The target, an anti-sigma factor antagonist from Streptosporangiales: MRTNNLPPPVPEAPDPVRGGPGSVAEGLTTRRLAGHTVIALHGDLDIATAPDVRERLIAALRRATAPVIIDLSGVTFCDANGLALLIAARRRARHDGLGLVLAAPRPPMVKLLRITGLHRAFTVHPTLAEARRHRKPATRPATSPTAIG

The starting binder: PPSLSREAILEELRELKREAEAAAAAAATTTAAARRYRPPTPEETERNLELARQIFRNLPEEELEEALDLWEDYAEAEWRRYRAWRRRRRRRR

Modelled complex:
């Protein structure tokens, strides 16, 4: 059990305040850029965090109008709940016709995706820069069909 | 023994989803059911990860989409129970 020993349940102030541009909520930040949206996940993705992160993740995906990159570079732990978060993002993006890729998973998550076979369900780039580079089609899904092919 | 057949894997996932959804519904309607909930133990979490491994590594592509949907539904039901449990604990403080 990851959190069962040390921090006593101390009465604390209410939720931490959010600051800065974009959404700097616990576990998730969002940056909308020209041609794509970066949703960065942070910290542990487990039962204690996944429910709240899911709500924000779906909200961010609902607002996205361009391809989405899920930046995993800040994810320090991921269990079956974290995998379910990624699957939820995929399902929502597919429903909305948005491209979605994963970027910069740390080595333990790279291994997790491979041993579970979930790499079959996602496009994964080793860095955020590479994900942004390979994502750069000027495709506008709402206006023109692709006529090639 | 070989890993479970594809049908057995999907049936186990459907059952997990059904049980999680029933438990979430019960916890939403009765205080007793909500109070019995506890967050998963490390052993339960590891077992769920092993199940995910068996599901997604071994299924053909045509069944992968159904499995992904079932897994998300199962997880969402578990997350609803966790949130309700956490909310009740905060109010009792």
């Amino acid at each position: 059990m990851r959190t069962n020993n040390l921090p006593p349940p101390v009465p604390e102030a209410p939720d931490p305040v959010r600051g800065g541009p974009g959404s700097v909520a616990e576990g998730l930040t969002t940056r909308r850029l020209a041609g794509h949206t970066v949703i960065a996940l942070h910290g542990d993705l487990d039962i204690a965090t996944a429910p709240d992160v899911r709500e924000r993740l779906i909200a961010a995906l609902r607002r996205a109008t361009a391809p989405v990159i899920i930046d995993l570079s800040g994810v320090t732990f991921c269990d079956a709940n974290g995998l379910a978060l990624l699957i939820a993002a995929r399902r929502r993006a597919r429903h909305d016709g948005l491209g979605l890729v994963l970027a910069a998973p740390r080595p333990p998550m790279v291994k997790l995706l491979r041993i579970t076979g979930l790499h079959r369900a996602f496009t994964v780039h080793p860095t955020l820069a590479e994900a942004r580079r390979h994502r750069k089609p000027a495709t506008r899904p709402a206006t023109s069909p692709t006529a090639i092919g | 023994p070989p890993s479970l057949s594809r049908e057995a894997i999907l049936e186990e996932l459907r059952e997990l989803k059904r049980e999680a959804e029933a438990a979430a519904a019960a916890a939403a309607t009765t205080t007793a059911a909500a109070r019995r909930y506890r967050p998963p133990t490390p052993e339960e979490t590891e077992r769920n990860l092993e199940l995910a491994r068996q599901i997604f590594r071994n299924l053909p592509e045509e069944e992968l989409e159904e499995a992904l949907d079932l897994w998300e539904d199962y997880a969402e039901a578990e997350w609803r129970r966790y949130r309700a449990w956490r909310r009740r604990r905060r109010r009792r403080r």

The site has a hydrophobic middle, including target Ala80, Ala84, Ile87 and Leu118. Target Ile47, Ala48 and Pro51 lie at one end, near Asp52, Arg54 and Glu55. Target Arg90, Arg91, Arg94 and Arg120 form a basic rim. The binder covers this surface with its third and fourth helices.

All structures and binding effects here come from computer prediction, not laboratory measurement. Each design makes substitutions in the template, the best binder so far, and is compared with it. The template stays unless a design is said to replace it.

Problem: What happens on changing leucine 64 to glycine, in the binder's fourth helix?

Solution: Computed binding goes down sharply. Leu64 packs against target Arg120, whereas glycine holds no steady contact. The binder shifts, losing packing on target Asp79 and Arg90. Glycine probably both removes a support and loosens the helix.

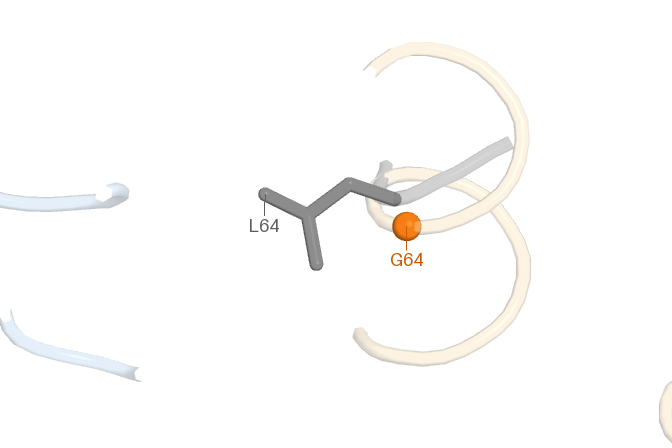
Leucine 64 to glycine, with old side chains gray, new ones orange and target residues blue, though none is near enough to draw here. Throughout, dashed lines are the polar contacts of just the one model drawn; some don't hold up in repeat predictions, and the text doesn't count them.

Problem: How does tyrosine 82 to leucine, farther along that helix, fare?

Solution: It is predicted to destabilize the complex greatly. Tyrosine covers target Ile47 and Ala48, but leucine reaches only Ile47. Binder Arg86 also loses its salt bridge to target Asp52. This patch seems to suit a flat ring better than a branched chain.

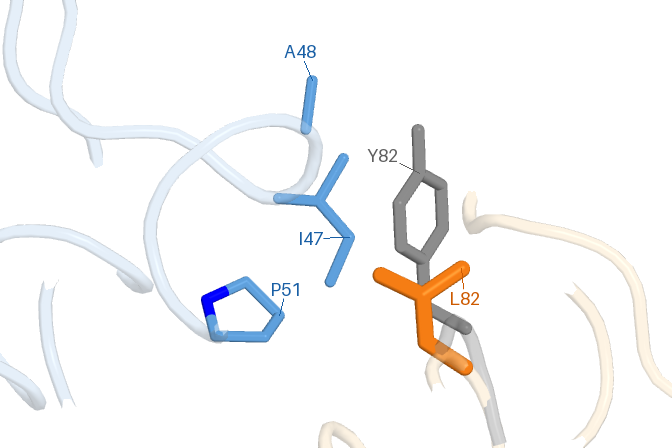
Tyrosine 82 to leucine, beside target Ile47, Ala48 and Pro51.

Problem: What follows from phenylalanine 56 to tyrosine, in the third helix, with arginine 83 to glutamine, in the fourth?

Solution: Predicted binding is much reduced. Tyr56 keeps a backbone hydrogen bond to target Arg120 but gives up packing on target Leu118. Gln83 still rests on target Pro51 but, being neutral, loses the salt bridge to target Glu55. The binder moves, and the bridge to target Asp52 also breaks. Either substitution could be responsible.

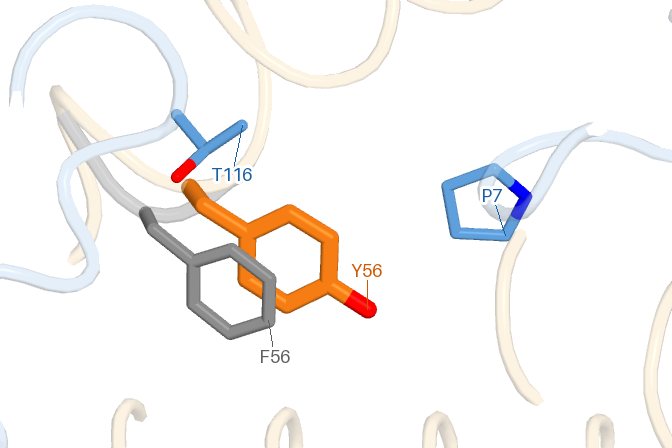
Phenylalanine 56 to tyrosine, with target Pro7 and Thr116.

Problem: What about leucine 68 to isoleucine, in the fourth helix, with arginine 83 to glutamate?

Solution: The predicted effect is negative. Ile68 retains target Ile87 but not Arg90. Glu83 forfeits the bridge to target Glu55 and brings a negative charge close to target Asp52. Repulsion is a plausible cause, though the pair is not separated.

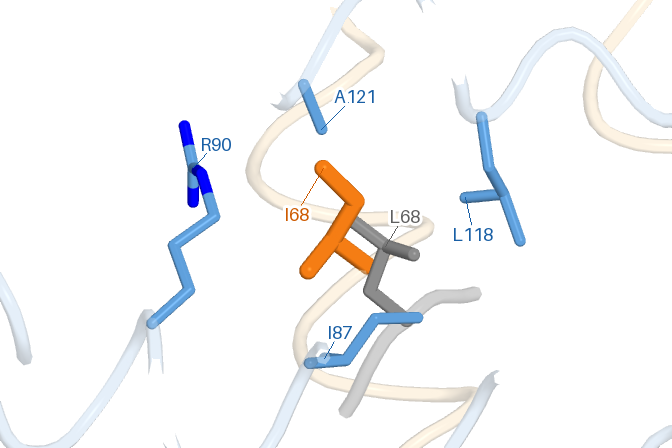
Leucine 68 to isoleucine, among target Ile87, Arg90, Leu118 and Ala121.

Problem: How do threonine 41 to serine, leucine 68 to alanine, glutamate 72 to alanine and tryptophan 79 to tyrosine act together?

Solution: They are predicted to be deleterious. Binder position 41, in a loop, has no lasting contact either way. In the fourth helix, Ala68 only grazes target Ile87 and Arg90, and Ala72 loses the salt bridge to target Arg91. Tyr79 gains target Ile47, leaves Ala84 and hydrogen-bonds to the target backbone. The shortened side chains may cost more than tyrosine supplies.

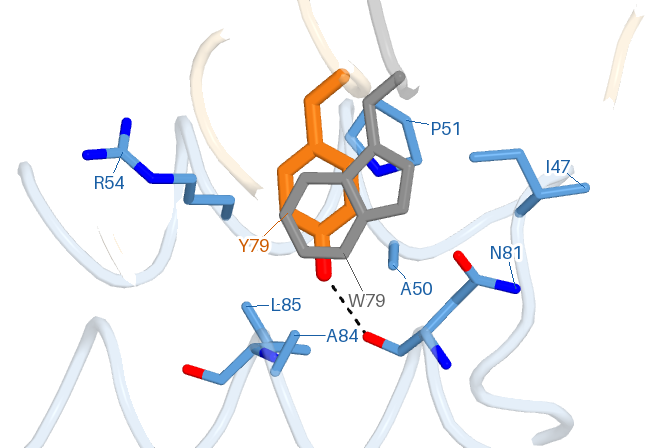
Tryptophan 79 to tyrosine, with target Ile47, Pro51, Arg54, Asn81 and Leu85.

Problem: What does tyrosine 82 to tryptophan do?

Solution: Computed binding goes down. The larger ring keeps target Ile47 and Ala48 and adds Pro51, so the contacts do not explain the decline.

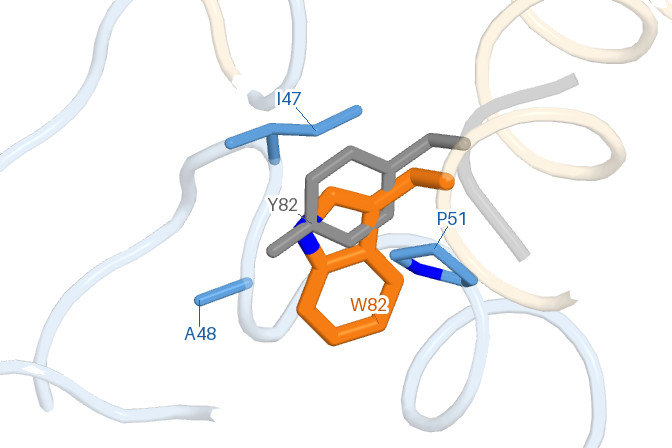
Tyrosine 82 to tryptophan, against target Ile47, Ala48 and Pro51.

Problem: What is the effect of phenylalanine 56 to methionine?

Solution: It is predicted to destabilize the complex. Methionine keeps phenylalanine's contacts and extends to target Thr116 and Gly117. Binder Trp71 gains target Leu83 and Leu118, while binder Leu68 leaves target Arg90. The contacts offer no clear cause, although a flexible chain can cost more to hold still than a ring.

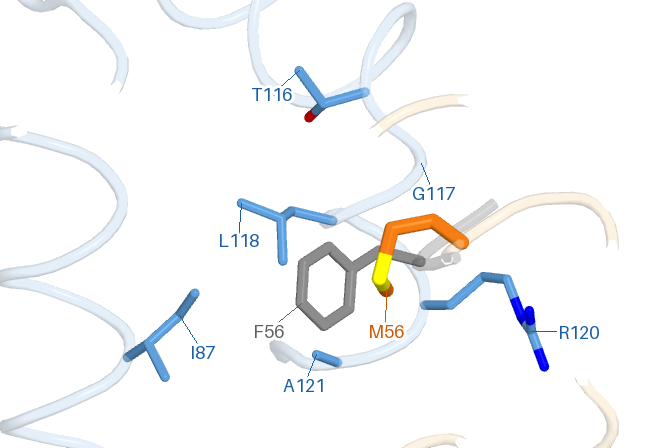
Phenylalanine 56 to methionine, near target Thr116, Gly117, Leu118 and Arg120.

Problem: What comes of alanine 52 to glutamate, in the third helix, with proline 60 to valine, in the following loop?

Solution: The predicted effect is strongly negative, and the binder changes position. Like alanine, Glu52 only brushes target Thr116, and it now grazes target Ala80 too. Val60 loses proline's faint contact with target Arg120. A charge near nonpolar surface, a less rigid loop, or both may be at fault.

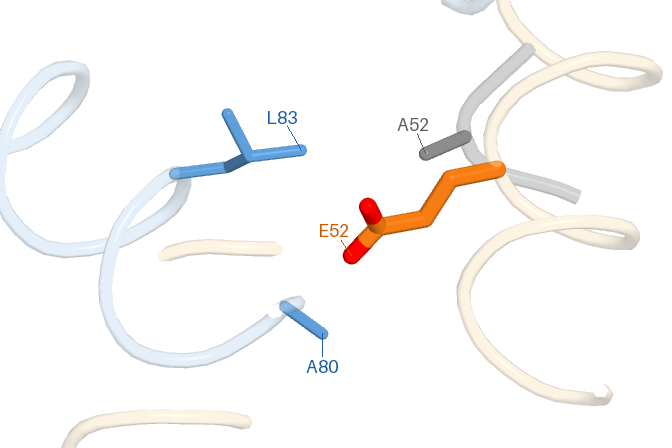
Alanine 52 to glutamate, near target Ala80 and Leu83.

Problem: How does proline 42 to isoleucine, early in the third helix, compare?

Solution: It is predicted to be about neutral. Neither side chain contacts the target steadily, which probably explains the tolerance.

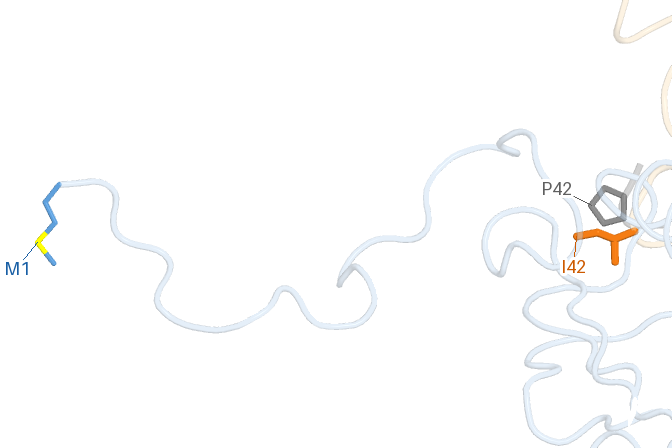
Proline 42 to isoleucine, with target Met1.

Problem: What happens with glutamate 61 to glycine, early in the fourth helix?

Solution: Predicted binding is reduced. Both residues merely skim target Arg120. Binder Phe56 gains target Thr116 and Gly117, and binder Leu68 loses target Arg90. With so little direct contact, glycine's poor helix propensity is a possible cause, as at position 64.

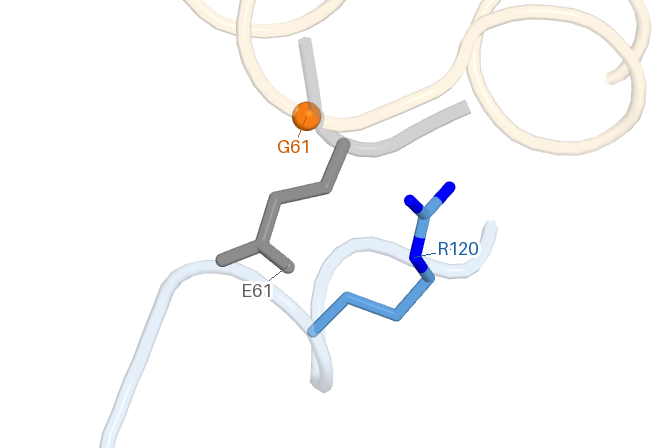
Glutamate 61 to glycine, near target Arg120.

Problem: How do arginine 53 to leucine and phenylalanine 56 to tyrosine, both in the third helix, combine?

Solution: Computed binding goes down. Leu53 packs on target Ile115 and Thr116 as arginine does. This time Tyr56 keeps target Leu118 and adds Thr116 and Gly117, while binder Leu68 loses target Arg90. These contacts leave the result unexplained.

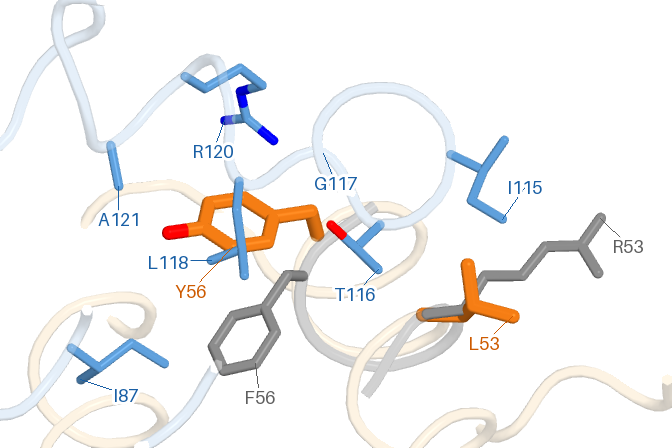
Arginine 53 to leucine and phenylalanine 56 to tyrosine, along target Ile115, Thr116, Leu118 and Arg120.

Problem: What does alanine 52 to leucine do?

Solution: It is predicted to stabilize the complex, and this design becomes the template. Leucine packs against target Thr116, which alanine scarcely reaches. Binder Phe56 gains target Gly117, and binder Trp71 gains target Leu83. Filling this space with a nonpolar chain apparently outweighs losing binder Leu59's backbone hydrogen bond to target Arg120 and binder Leu68's packing on target Arg90. That last loss is therefore a poor explanation for earlier declines.

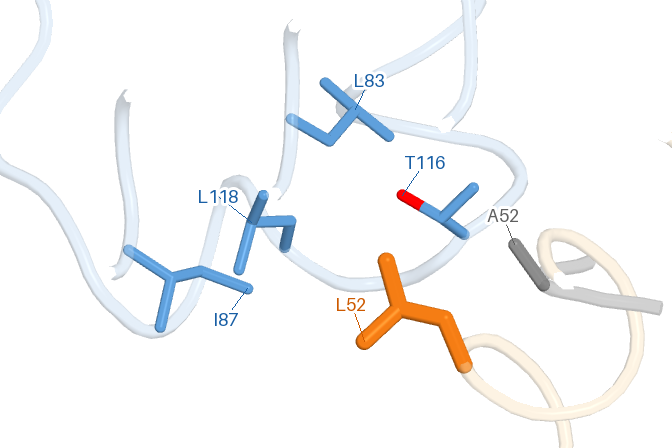
Alanine 52 to leucine, among target Leu83, Ile87, Thr116 and Leu118.

Problem: What follows from arginine 53 to leucine with tyrosine 82 to alanine?

Solution: The pair is predicted to be severely deleterious, and no reliable bound arrangement emerges. In this template, Arg53 only grazes target Ile115 and Thr116, while Tyr82 covers target Ile47 and Ala48. Removing the ring is the likelier cause, since Leu53 permits a bound arrangement in an earlier design, but neither is tested alone.

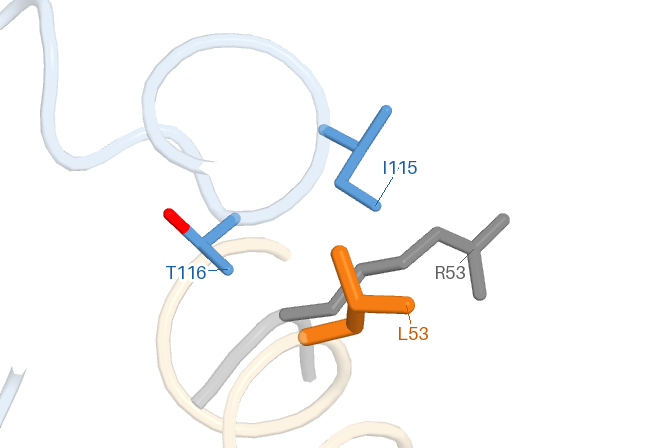
Arginine 53 to leucine, beside target Ile115 and Thr116.

Problem: How do leucine 49 to methionine, leucine 52 to alanine, aspartate 69 to serine and arginine 86 to glutamate fare together?

Solution: Predicted binding is reduced, and the binder shifts. In the third helix, Met49 adds target Asp79 to its contacts, but Ala52 surrenders the packing on target Thr116. In the fourth, Ser69 replaces a salt bridge to target Arg91 with a hydrogen bond, and Glu86 loses the bridge to target Asp52. Undoing Leu52 and breaking charge pairs probably outweigh new contacts with target Thr116 and Arg120.

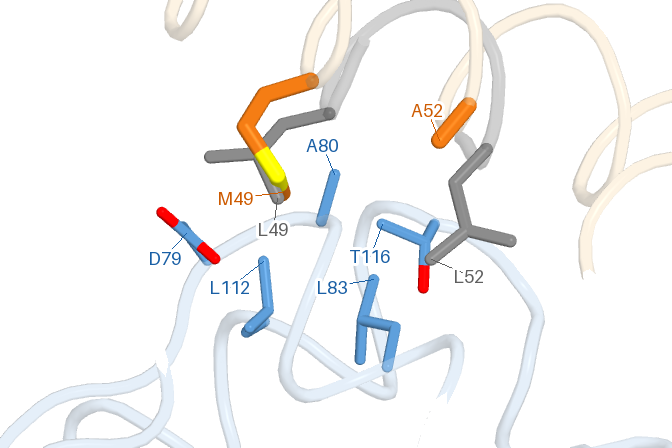
Leucine 49 to methionine and leucine 52 to alanine, with target Asp79, Ala80, Leu83, Leu112 and Thr116.

Problem: What is the effect of tryptophan 79 to lysine?

Solution: Computed binding goes down steeply, and the model cannot place the binder with confidence. Tryptophan packs against target Ala50, Pro51, Arg54, Asn81, Ala84 and Leu85, and hydrogen-bonds to Asn81. Lysine presumably cannot fill this broad pocket, and would bring a positive charge near target Arg54.

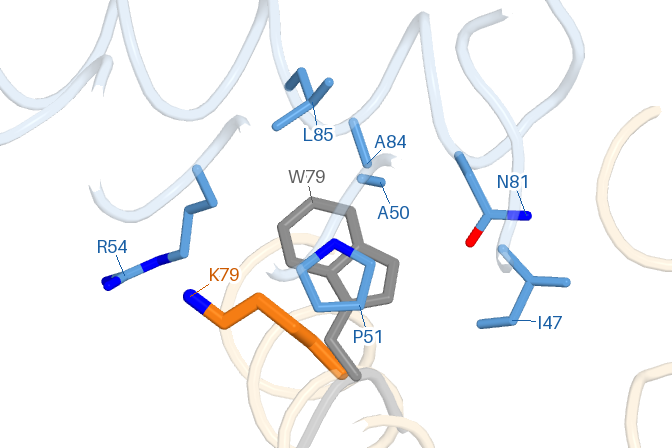
Tryptophan 79 to lysine, among target Ala50, Pro51, Arg54, Asn81, Ala84 and Leu85.

Problem: What about glutamate 65 to aspartate, in the fourth helix, with tryptophan 79 to phenylalanine?

Solution: The predicted effect is positive, and this design becomes the template. Asp65 keeps the salt bridges to target Arg90 and Arg94 and also packs on Arg94. Phe79 gains target Ile47 while giving up Ala84, Leu85 and the hydrogen bond to Asn81. Binder Leu52 reaches target Ile87, binder Tyr82 reaches target Pro51, and binder Glu72 takes over the bridge to target Arg54 from binder Glu76. The smaller side chains may let the helices settle better, but neither earns separate credit.

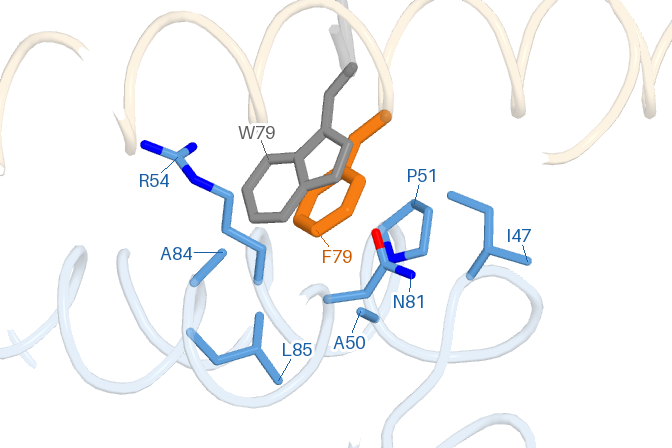
Tryptophan 79 to phenylalanine, among target Ile47, Ala50, Pro51, Arg54 and Asn81.

Problem: How does tyrosine 82 to phenylalanine compare?

Solution: Predicted binding is essentially unchanged. Both rings pack on target Ile47, Ala48 and Pro51, suggesting that the hydroxyl contributes little.

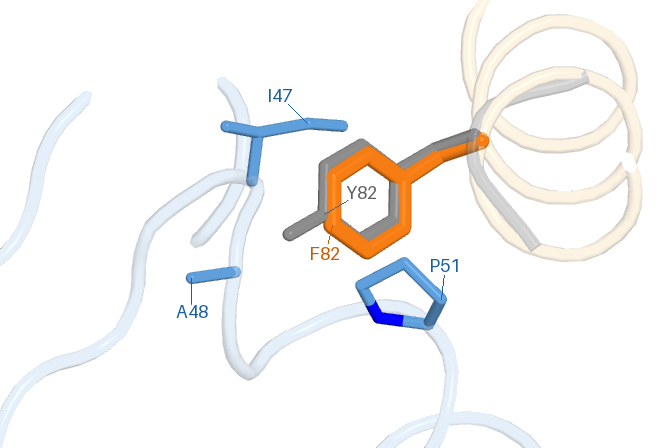
Tyrosine 82 to phenylalanine, against target Ile47, Ala48 and Pro51.

Problem: What comes of leucine 49 to valine, arginine 53 to glutamate, phenylalanine 56 to methionine and alanine 75 to methionine?

Solution: The set is predicted to be beneficial and is carried forward. Val49 keeps target Ala80 but loses Leu112, and Glu53 preserves packing on target Ile115 and Thr116. Met56 trades target Ala121 for Thr116 and forms a backbone hydrogen bond to target Arg120. In the fourth helix, Ala75 hardly reaches target Ala84, whereas Met75 packs on target Ala80, Asn81 and Ala84. Filling that gap is a plausible source of the gain, especially as Met56 alone is unfavorable in the starting binder, but no design isolates it.

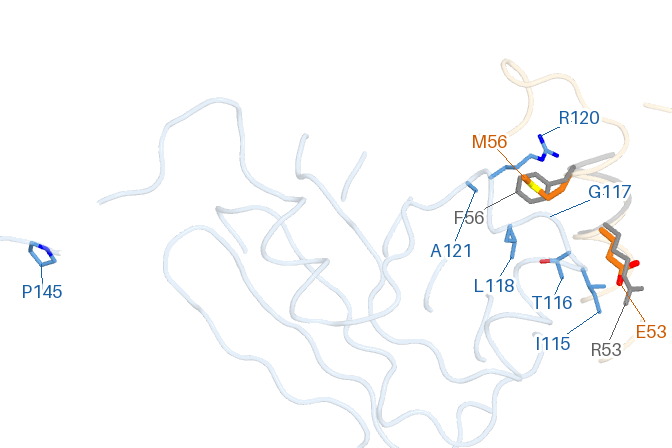
Arginine 53 to glutamate and phenylalanine 56 to methionine, along target Ile115, Thr116, Leu118 and Arg120.

This last design is the best overall, with a confidently modelled interface and predicted binding far above that of the start. It carries the substitutions Val49, Leu52, Glu53, Met56, Asp65, Met75 and Phe79.

The final binder: PPSLSREAILEELRELKREAEAAAAAAATTTAAARRYRPPTPEETERNVELLEQIMRNLPEEELDEALDLWEDYMEAEFRRYRAWRRRRRRRR

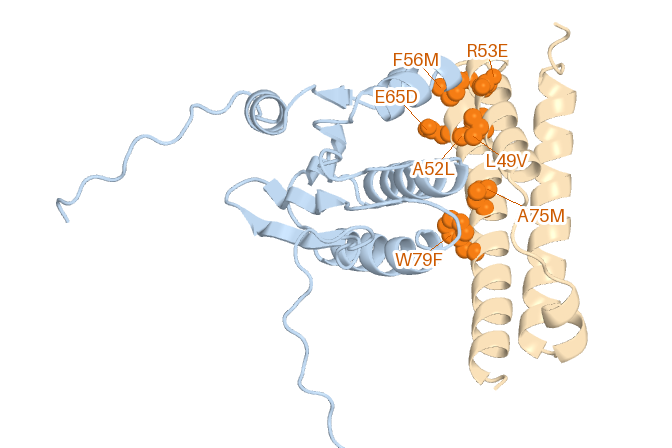
The final complex, with the target pale blue, the binder pale orange and side chains that differ from the start as orange spheres.

The predictions favor nonpolar coverage of this target's middle. Leucine at binder position 52, near target Leu83 and Ile87, is the one gain shown in isolation. Binder Leu68, Trp71 and Met75 extend the coverage across target Ala80, Ala84 and Ile87, while a hydrophobic residue at binder position 56 lies against target Leu118. Near target Ile47 and Pro51, the predictions favor aromatic rings: phenylalanine or tryptophan at binder position 79, and tyrosine or phenylalanine at 82.

Around this core they favor complementary charges, with acids at binder positions 65, 69, 72 and 73 facing the target's arginines, and arginines at binder positions 83 and 86 facing target Asp52 and Glu55. They disfavor glycine at binder positions 61 and 64, lysine at 79, and leucine or tryptophan at 82. Designs that remove the rim's salt bridges or put glutamate at binder position 52 also fare poorly, though always alongside other substitutions.